# Mutating a nanobody against a TetR family regulator

The target is a TetR family transcriptional regulator from Thermaceae: MVTTTRDRILEEAAKLFTEKGYEATSVQDLAQALGLSKAALYHHFGSKEEILYEISLLALKGLVAAGEKALEVADPKEALRRFMEAHARYFEENYPFFVTMLQGIKSLSPENRLKTIALRDRHEENLRAILRRGVEQGVFREVDVALAGRAVLSMLNWMIRWFRPDGPMRAEEVARAYHDLILRGLERGSA

The starting nanobody (VHH) is: EVKLVESGGGLVQPGGSLRLSCAASGFTSSIVLMGWYRQTPGKQRDLVADITRYGRTYYGDSVKGRFTISRDNTKNTVYLQMNSLKPEDTAVYYCAAAVLIDTVDVYWGQGTQVTVSS

Predicted structure:
Amino acid sequence: MVTTTRDRILEEAAKLFTEKGYEATSVQDLAQALGLSKAALYHHFGSKEEILYEISLLALKGLVAAGEKALEVADPKEALRRFMEAHARYFEENYPFFVTMLQGIKSLSPENRLKTIALRDRHEENLRAILRRGVEQGVFREVDVALAGRAVLSMLNWMIRWFRPDGPMRAEEVARAYHDLILRGLERGSA
Amino acid sequence: EVKLVESGGGLVQPGGSLRLSCAASGFTSSIVLMGWYRQTPGKQRDLVADITRYGRTYYGDSVKGRFTISRDNTKNTVYLQMNSLKPEDTAVYYCAAAVLIDTVDVYWGQGTQVTVSS
């Protein structure tokens, strides 16, 4: 229940970055929104870019962890469903963090950008592992696993453009519909 | 011992071309991401290009359409084909590699100078 000042800074920063854009949000804007001096803010984070990176890191670590649980599921069809639902649920539950991470990558320092992209690749590799296992088991037909994984993540990540957390559908419901659509293209036919 | 070795830098006239290469050795884990950054004196390193082990690429805005990154995973080598070079491309070009084990570790080469001048 208790959140740290650091956590509150990250939460408010993610909201403002989502609303105004990273470049348009100043450290002064953040300080004012939090009721803090700039000095107090800098006590916790050395720069606006460090705040952006920490938001991105939290978003990605949580996303990767959510997807990794799907790897424990033996049935590739079910593993794929759980991966997609976990991704979508995490996206909805952490919307400002996720939006900030996906849209802020060009504003990261070189080292932090490289770290962010590597973590995104780990999430994608976990998906590729599920798909590869399904192909190897004969559950999925022969496909370009890298391309299929990219298509699945592209569909899920594009939700940033149209999905509204306060709308009538839950992100998991969208993921289930996407899973059904994708699975009909992946399943090995009886012919 | 982890090592990144750049080669292919040099002096070239405006409009010319160079091909940089960077060979990675001593890595025990798969290199997730390789790329090129460049730096002029007094400035931070700027993205030139990155490429993942599965071929996803990203380019800095100033080099799009002129530079092409490619990667040979069997040799752990990344290449940068630089065409239509401009004086503004003059910089030290650094190879970078990212490895994910428990955390992401980033490694840098020593850099190779590219000078574009008449």
């Amino acid at each position: 229940m208790v959140t740290t000042t650091r956590d509150r800074i990250l939460e408010e920063a993610a909201k403002l970055f989502t609303e105004k854009g990273y470049e348009a949000t100043s450290v002064q804007d953040l300080a004012q929104a939090l009721g803090l001096s700039k000095a107090a803010l800098y006590h916790h984070f050395g720069s606006k870019e460090e705040i952006l990176y920490e938001i991105s890191l939290l978003a990605l670590k949580g996303l990767v962890a959510a997807g990794e649980k799907a790897l424990e599921v033996a049935d590739p069809k079910e593993a794929l469903r759980r991966f997609m639902e976990a991704h979508a649920r995490y996206f909805e539950e952490n919307y400002p963090f996720f939006v900030t991470m996906l849209q802020g990558i060009k504003s990261l320092s070189p080292e932090n950008r490289l770290k962010t992209i590597a973590l995104r690749d780990r999430h994608e590799e976990n998906l590729r592992a599920i798909l590869r296992r399904g192909v190897e088991q004969g559950v999925f037909r022969e496909v370009d696993v890298a391309l299929a994984g990219r298509a699945v993540l592209s569909m899920l990540n594009w939700m940033i453009r149209w999905f509204r957390p306060d709308g009538p559908m839950r992100a998991e419901e969208v993921a289930r519909a996407y899973h059904d659509l994708i699975l009909r293209g992946l399943e090995r036919g009886s012919a | 011992e982890v090592k990144l070795v750049e080669s292919g830098g040099g002096l070239v006239q405006p409009g010319g071309s160079l091909r940089l290469s960077c060979a990675a050795s001593g890595f025990t884990s798969s290199i997730v991401l390789m790329g090129w950054y460049r730096q002029t004196p007094g400035k931070q390193r700027d993205l030139v290009a990155d490429i993942t082990r599965y071929g996803r690429t990203y380019y800095g805005d100033s080099v799009k359409g002129r530079f092409t990154i490619s990667r040979d995973n069997t040799k752990n080598t990344v290449y940068l084909q630089m065409n239509s070079l401009k004086p503004e491309d003059t910089a030290v070009y650094y190879c970078a590699a990212a490895v994910l084990i428990d955390t992401v570790d980033v490694y840098w080469g020593q850099g190779t100078q590219v000078t574009v001048s008449s």

The site is a helical surface of the target. Its L114, I117 and A118 form a nonpolar patch among charged residues, including R113, D121, E124 and E125. The nanobody meets it with all three CDR loops and several framework residues. Numbering runs sequentially along each chain and follows no antibody scheme.

Every structure and outcome here is computed, and none comes from a binding experiment. Each design is made from, and compared with, the best one so far, called the reference.

## V32Y and T52N

What happens when V32Y in CDR1 is paired with T52N in CDR2? The pair is predicted to be very damaging. In the reference, V32 rests against target A118 and D121, while T52 grazes target I117 and D121. The mutant cannot be placed reliably. Tyrosine may be too bulky here, but neither mutation can be blamed alone.

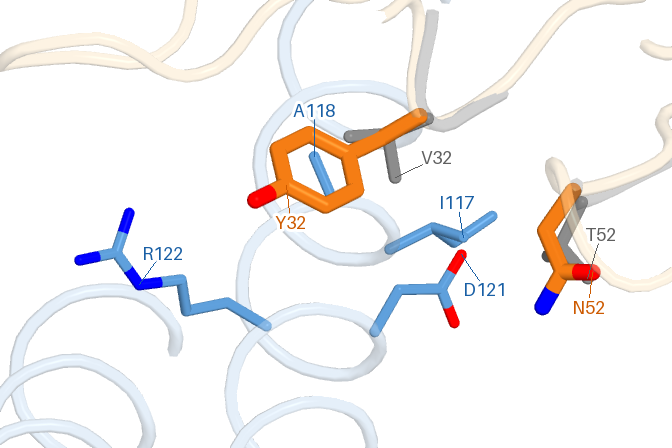
V32Y and T52N are shown near target I117, A118, D121 and R122, with old side chains gray, new ones orange and target residues blue. Each close-up shows one of several predicted models, with close polar atoms joined by dashes; the text counts only contacts that most of the models share.

## R56Q

How does R56Q in CDR2 fare? This design is predicted to bind better and becomes the reference. R56 forms a salt bridge with target E124 but lies near the positive target residues R120 and R150. Neutral Q56 instead touches R150 and hydrogen-bonds to it, and binder A96 gains contact with target L114. Relief from repulsion probably outweighs the lost bridge.

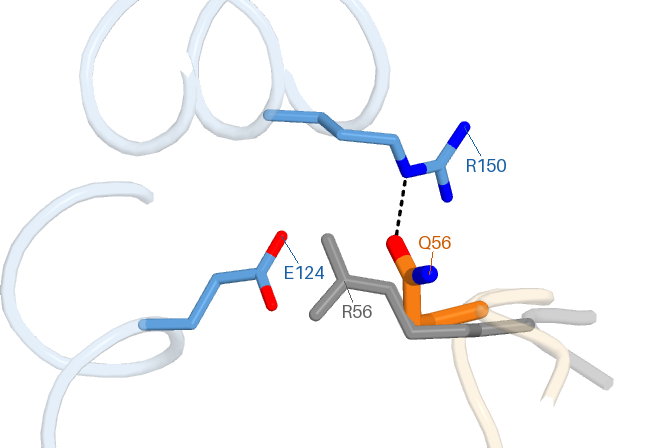
R56Q is shown with target E124 and R150.

## V104M

What does V104M do in CDR3? It scores far below the reference. Valine contacts target K115 and A118, whereas methionine contacts K115 and L119, and binder A96 parts from target L114. The longer side chain may shift the loop, though these modest changes do not fully explain so large a drop.

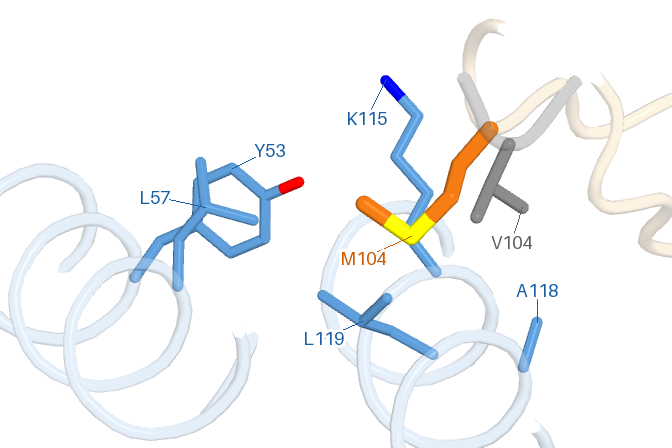
V104M appears beside target K115, A118 and L119.

## L33N

How does the complex respond to L33N in CDR1? The mutation is predicted to destabilize it severely. Leucine lies against target L114 and I117, and with asparagine no dependable arrangement emerges. A polar amide probably suits this patch poorly, since it would shed water without finding side chains to hydrogen-bond with.

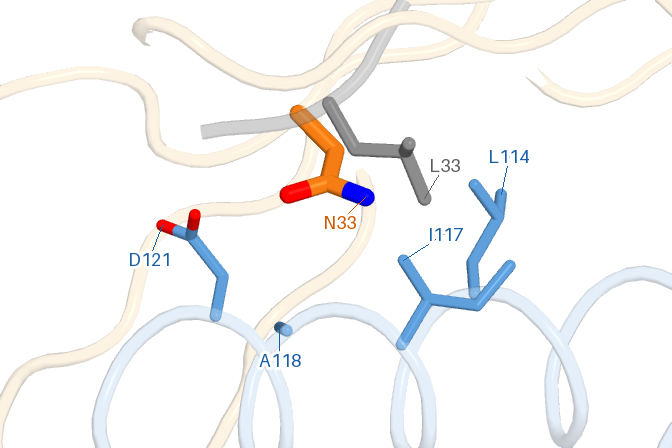
L33N is drawn with target L114, I117, A118 and D121.

## V106N

What is the effect of V106N in CDR3? It is predicted to be very harmful. Binder V106 nestles among target E111, L114 and K115, while the mutant's placement is uncertain. Even charged residues have nonpolar stems, which valine probably covers better than asparagine does.

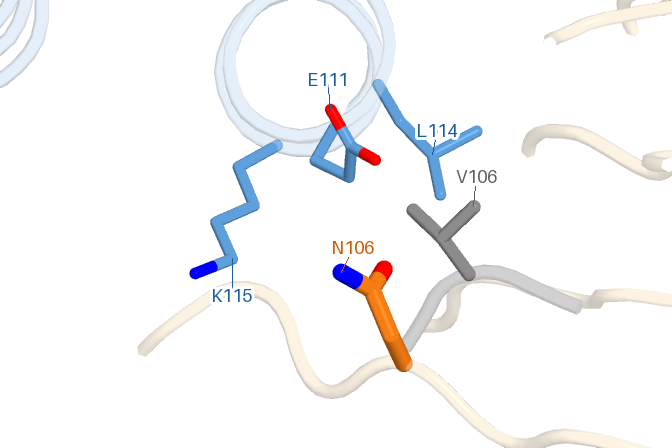
V106N is shown among target E111, L114 and K115.

## V32I

Where does V32I in CDR1 rank? It scores far below the reference. Valine fits against target A118 and D121, yet one added carbon leaves no reliable model of the complex. There may be little room for a larger branched side chain.

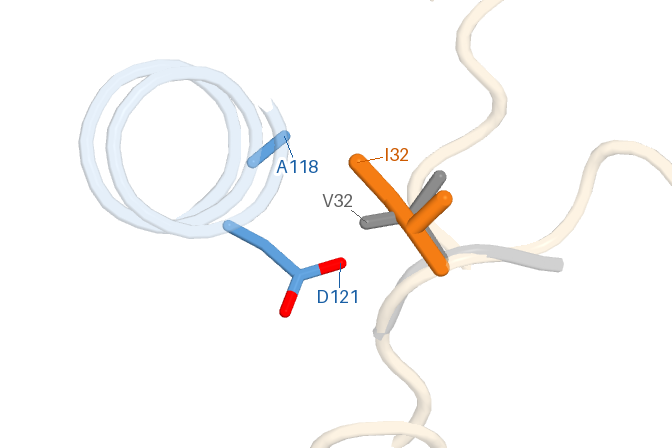
V32I appears next to target A118 and D121.

## V32R

What about V32R at the same position? The design is predicted to bind worse. Arginine keeps the contacts with target A118 and D121 and adds salt bridges to D121 and E125, but it also presses against the positive target R122. That repulsion may offset the new attractions.

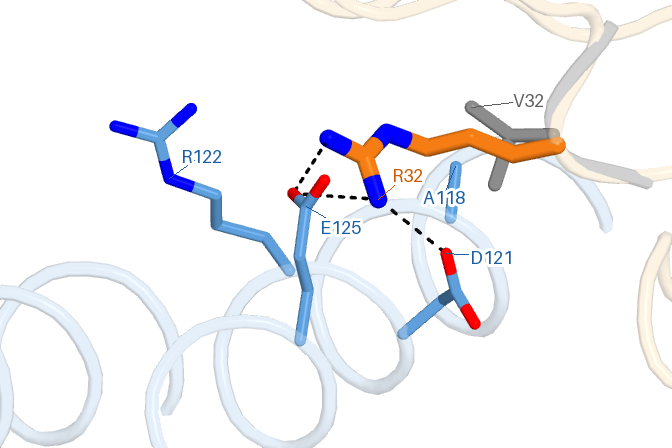
V32R is drawn with target A118, D121, R122 and E125.

## A98L

How does A98L in CDR3 turn out? It is predicted to be highly damaging. Alanine only brushes target L114 and A118, and the leucine variant has no trustworthy placement. A light contact does not necessarily mean there is space to fill.

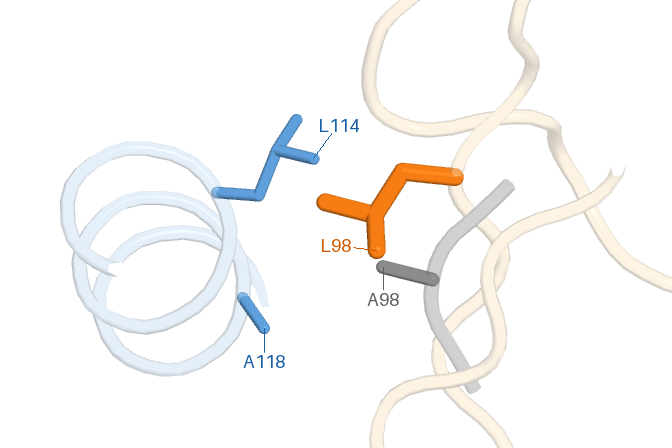
A98L is shown beside target L114 and A118.

## A98K

And what does A98K do there? This design also scores far below the reference, with no clear bound arrangement. Lysine would bring length and charge toward target L114 and A118. Since both replacements are larger than alanine, crowding is the simplest inference.

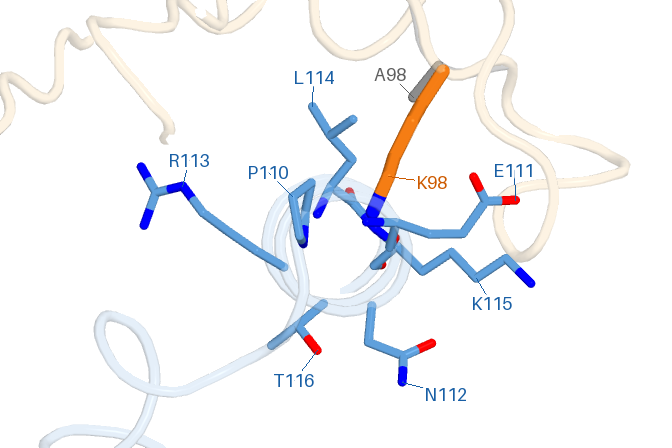
A98K is overlaid on the earlier design's pose, near target R113, L114 and K115.

## Y58F

What follows from Y58F in CDR2? It is predicted to be harmless but no improvement, so the reference keeps tyrosine. Either ring rests on target I117, suggesting that the hydroxyl matters little. Binder Q56 loses its hydrogen bond to target R150, so that bond also seems dispensable.

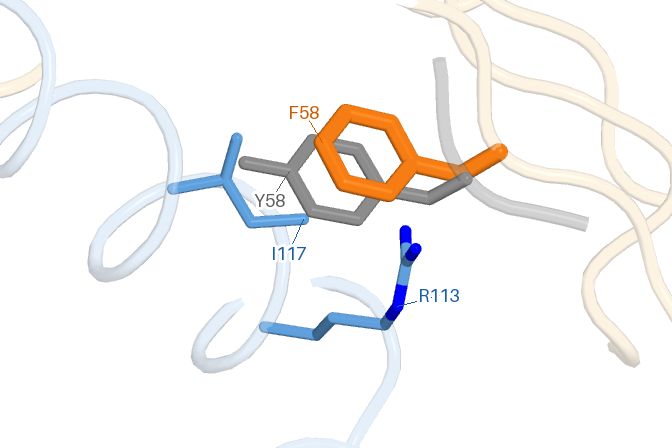
Y58F appears with target R113 and I117.

## L33V

How does L33V in CDR1 compare? It is predicted to be advantageous and joins R56Q in the reference. Valine, like leucine, contacts target L114 and I117, while binder A96 loses contact with L114. These contacts do not explain the gain. A smaller side chain that stays nonpolar, unlike asparagine, may simply fit more easily.

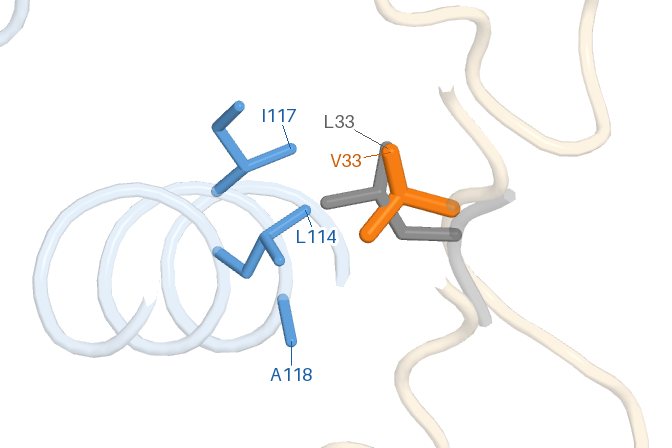
L33V is drawn with target L114, I117 and A118.

## D50R and V104E

What comes of combining D50R in CDR2 with V104E in CDR3? The design is predicted to bind far worse. Binder D50 forms a salt bridge with target R113 and touches I117, while V104 lies against target K115, A118 and L119. The mutant cannot be positioned with confidence. Arginine could repel R113, and glutamate could bury a charge, but their effects are not separated.

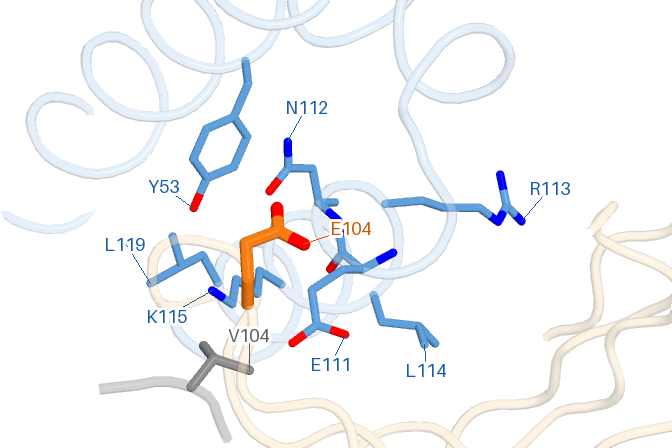
V104E is overlaid on the earlier design's pose, near target L114, K115 and L119.

## V32R and Y54G

What comes of combining V32R in CDR1 with Y54G in CDR2? Together they are predicted to stabilize the complex, and both enter the reference. R32 retains contact with target A118 and forms a salt bridge with target D121, despite lying against positive R122. Y54 hydrogen-bonds to target E125 and leans on R128, whereas glycine only skims the surface.

Nearby, binder V33 gains contact with target A118 and binder T52 with target D121, while binder R53 gives up its bridge to D121. Removing the ring may let the loops settle around arginine. However, V32R alone was assessed before L33V was adopted, so Y54G cannot take sole credit.

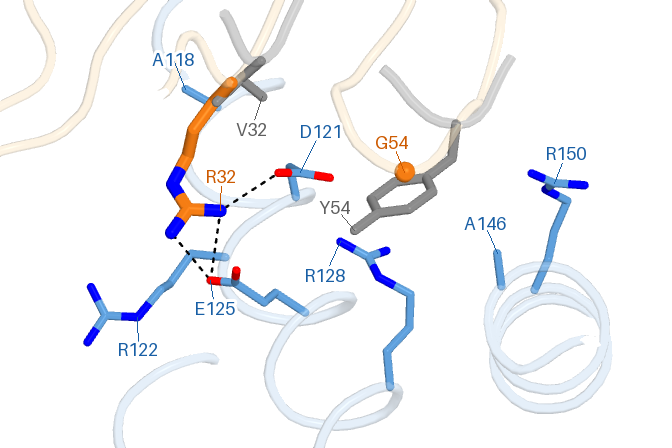
V32R and Y54G are shown with target A118, D121, R122, E125 and R128.

## G54L

How does G54L in CDR2 fare? It scores about level with the reference, so glycine stays. Where glycine makes little contact, leucine reaches target D121, E124, E125 and R128, with a backbone hydrogen bond to R128. Binder T52 gains a hydrogen bond to target D121, though binder Y37 loses its packing against target R113. Covering charged residues with leucine may bring little net benefit.

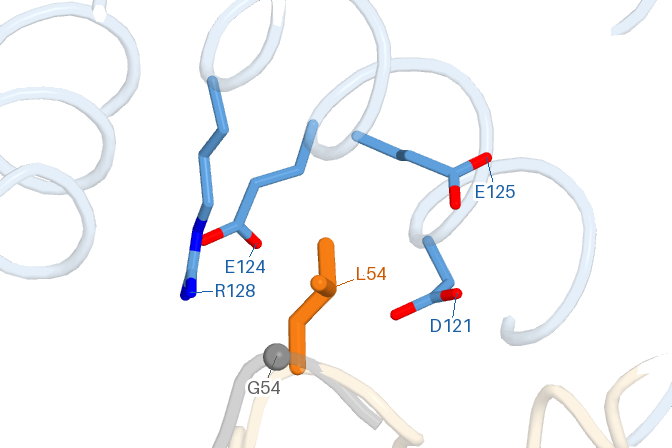
G54L appears among target D121, E124, E125 and R128.

## V104Y

What does V104Y do in CDR3? It is predicted to be strongly harmful. Tyrosine keeps valine's contact with target K115 but leaves A118 and reaches target L57, K61 and L119. Binder Y37 and D50 lose their packing against target R113 and I117, respectively. As with methionine, extra reach may unseat other parts of the interface.

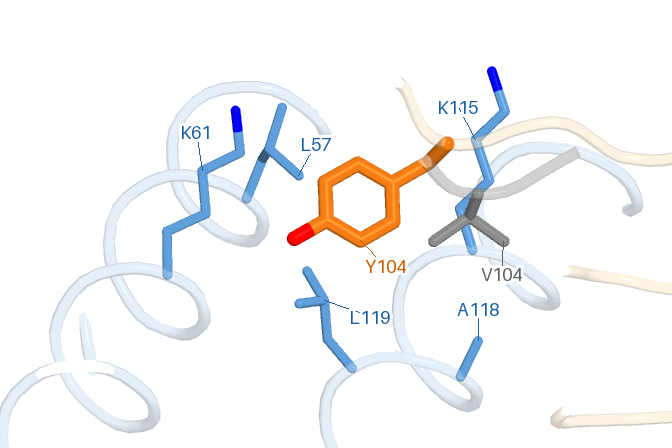
V104Y is drawn with target L57, K61, K115, A118 and L119.

## S30R and V104I

What happens with S30R in CDR1 plus V104I in CDR3? The pair is predicted to be tolerated, without a gain, and is not kept. Neither residue at binder position 30 makes lasting contact with the target. Isoleucine keeps target K115 and trades A118 for L119, just as methionine does, so that trade alone is unlikely to explain methionine's result. A compact, branched shape may matter more, although V104I is not tested alone.

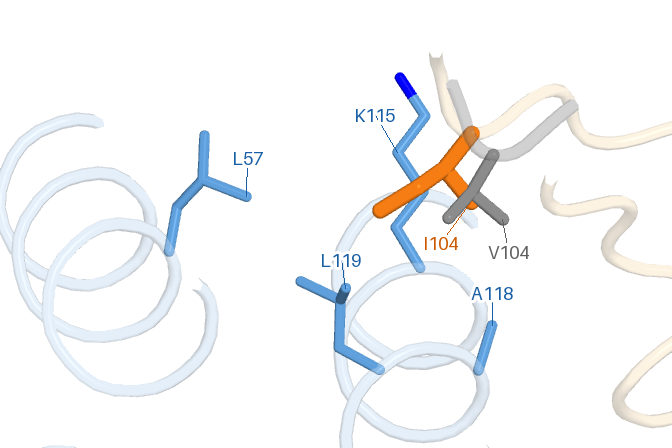
V104I is shown near target L57, K115, A118 and L119.

## The resulting design

The best design overall carries V32R, L33V, Y54G and R56Q. It scores far above the starting nanobody, and its interface is predicted with confidence.

Its sequence is: EVKLVESGGGLVQPGGSLRLSCAASGFTSSIRVMGWYRQTPGKQRDLVADITRGGQTYYGDSVKGRFTISRDNTKNTVYLQMNSLKPEDTAVYYCAAAVLIDTVDVYWGQGTQVTVSS

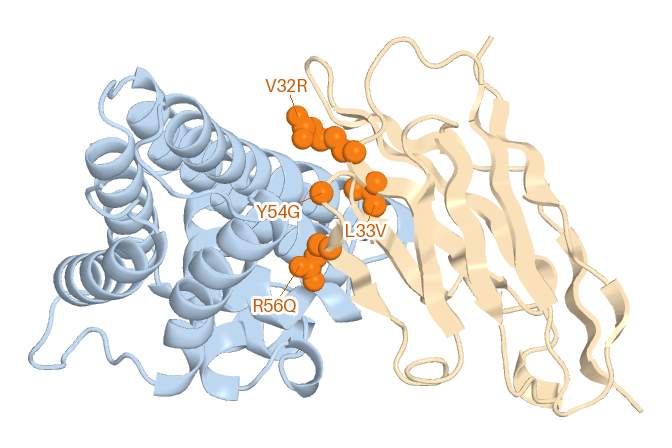
The whole final complex is shown with the target pale blue, the binder pale orange and the side chains that differ from the start as orange spheres.

## What this target wants from a binder

The predictions favor compact, nonpolar side chains over the target stretch from L114 to A118: valine at binder positions 33, 104 and 106, and alanine at 98. Binder W108 adds cover for target L114, and either tyrosine or phenylalanine at binder position 58 serves against target I117.

Around this patch, the favored design pairs opposite charges: binder D50 with target R113, binder R53 with target E125, and binder D61 with target K106. Binder R32 bridges to target D121, but its modelled benefit appears only in the later design that has V33 and lacks Y54. Neutral glutamine is preferred to arginine at binder position 56, near target R150, while position 54 accepts glycine or leucine.

The predictions argue against asparagine at binder positions 33 and 106, larger residues at 98, methionine or tyrosine at 104, and isoleucine at 32. The pairs V32Y with T52N and D50R with V104E are also disfavored. At this site, a close fit appears to matter more than additional contacts.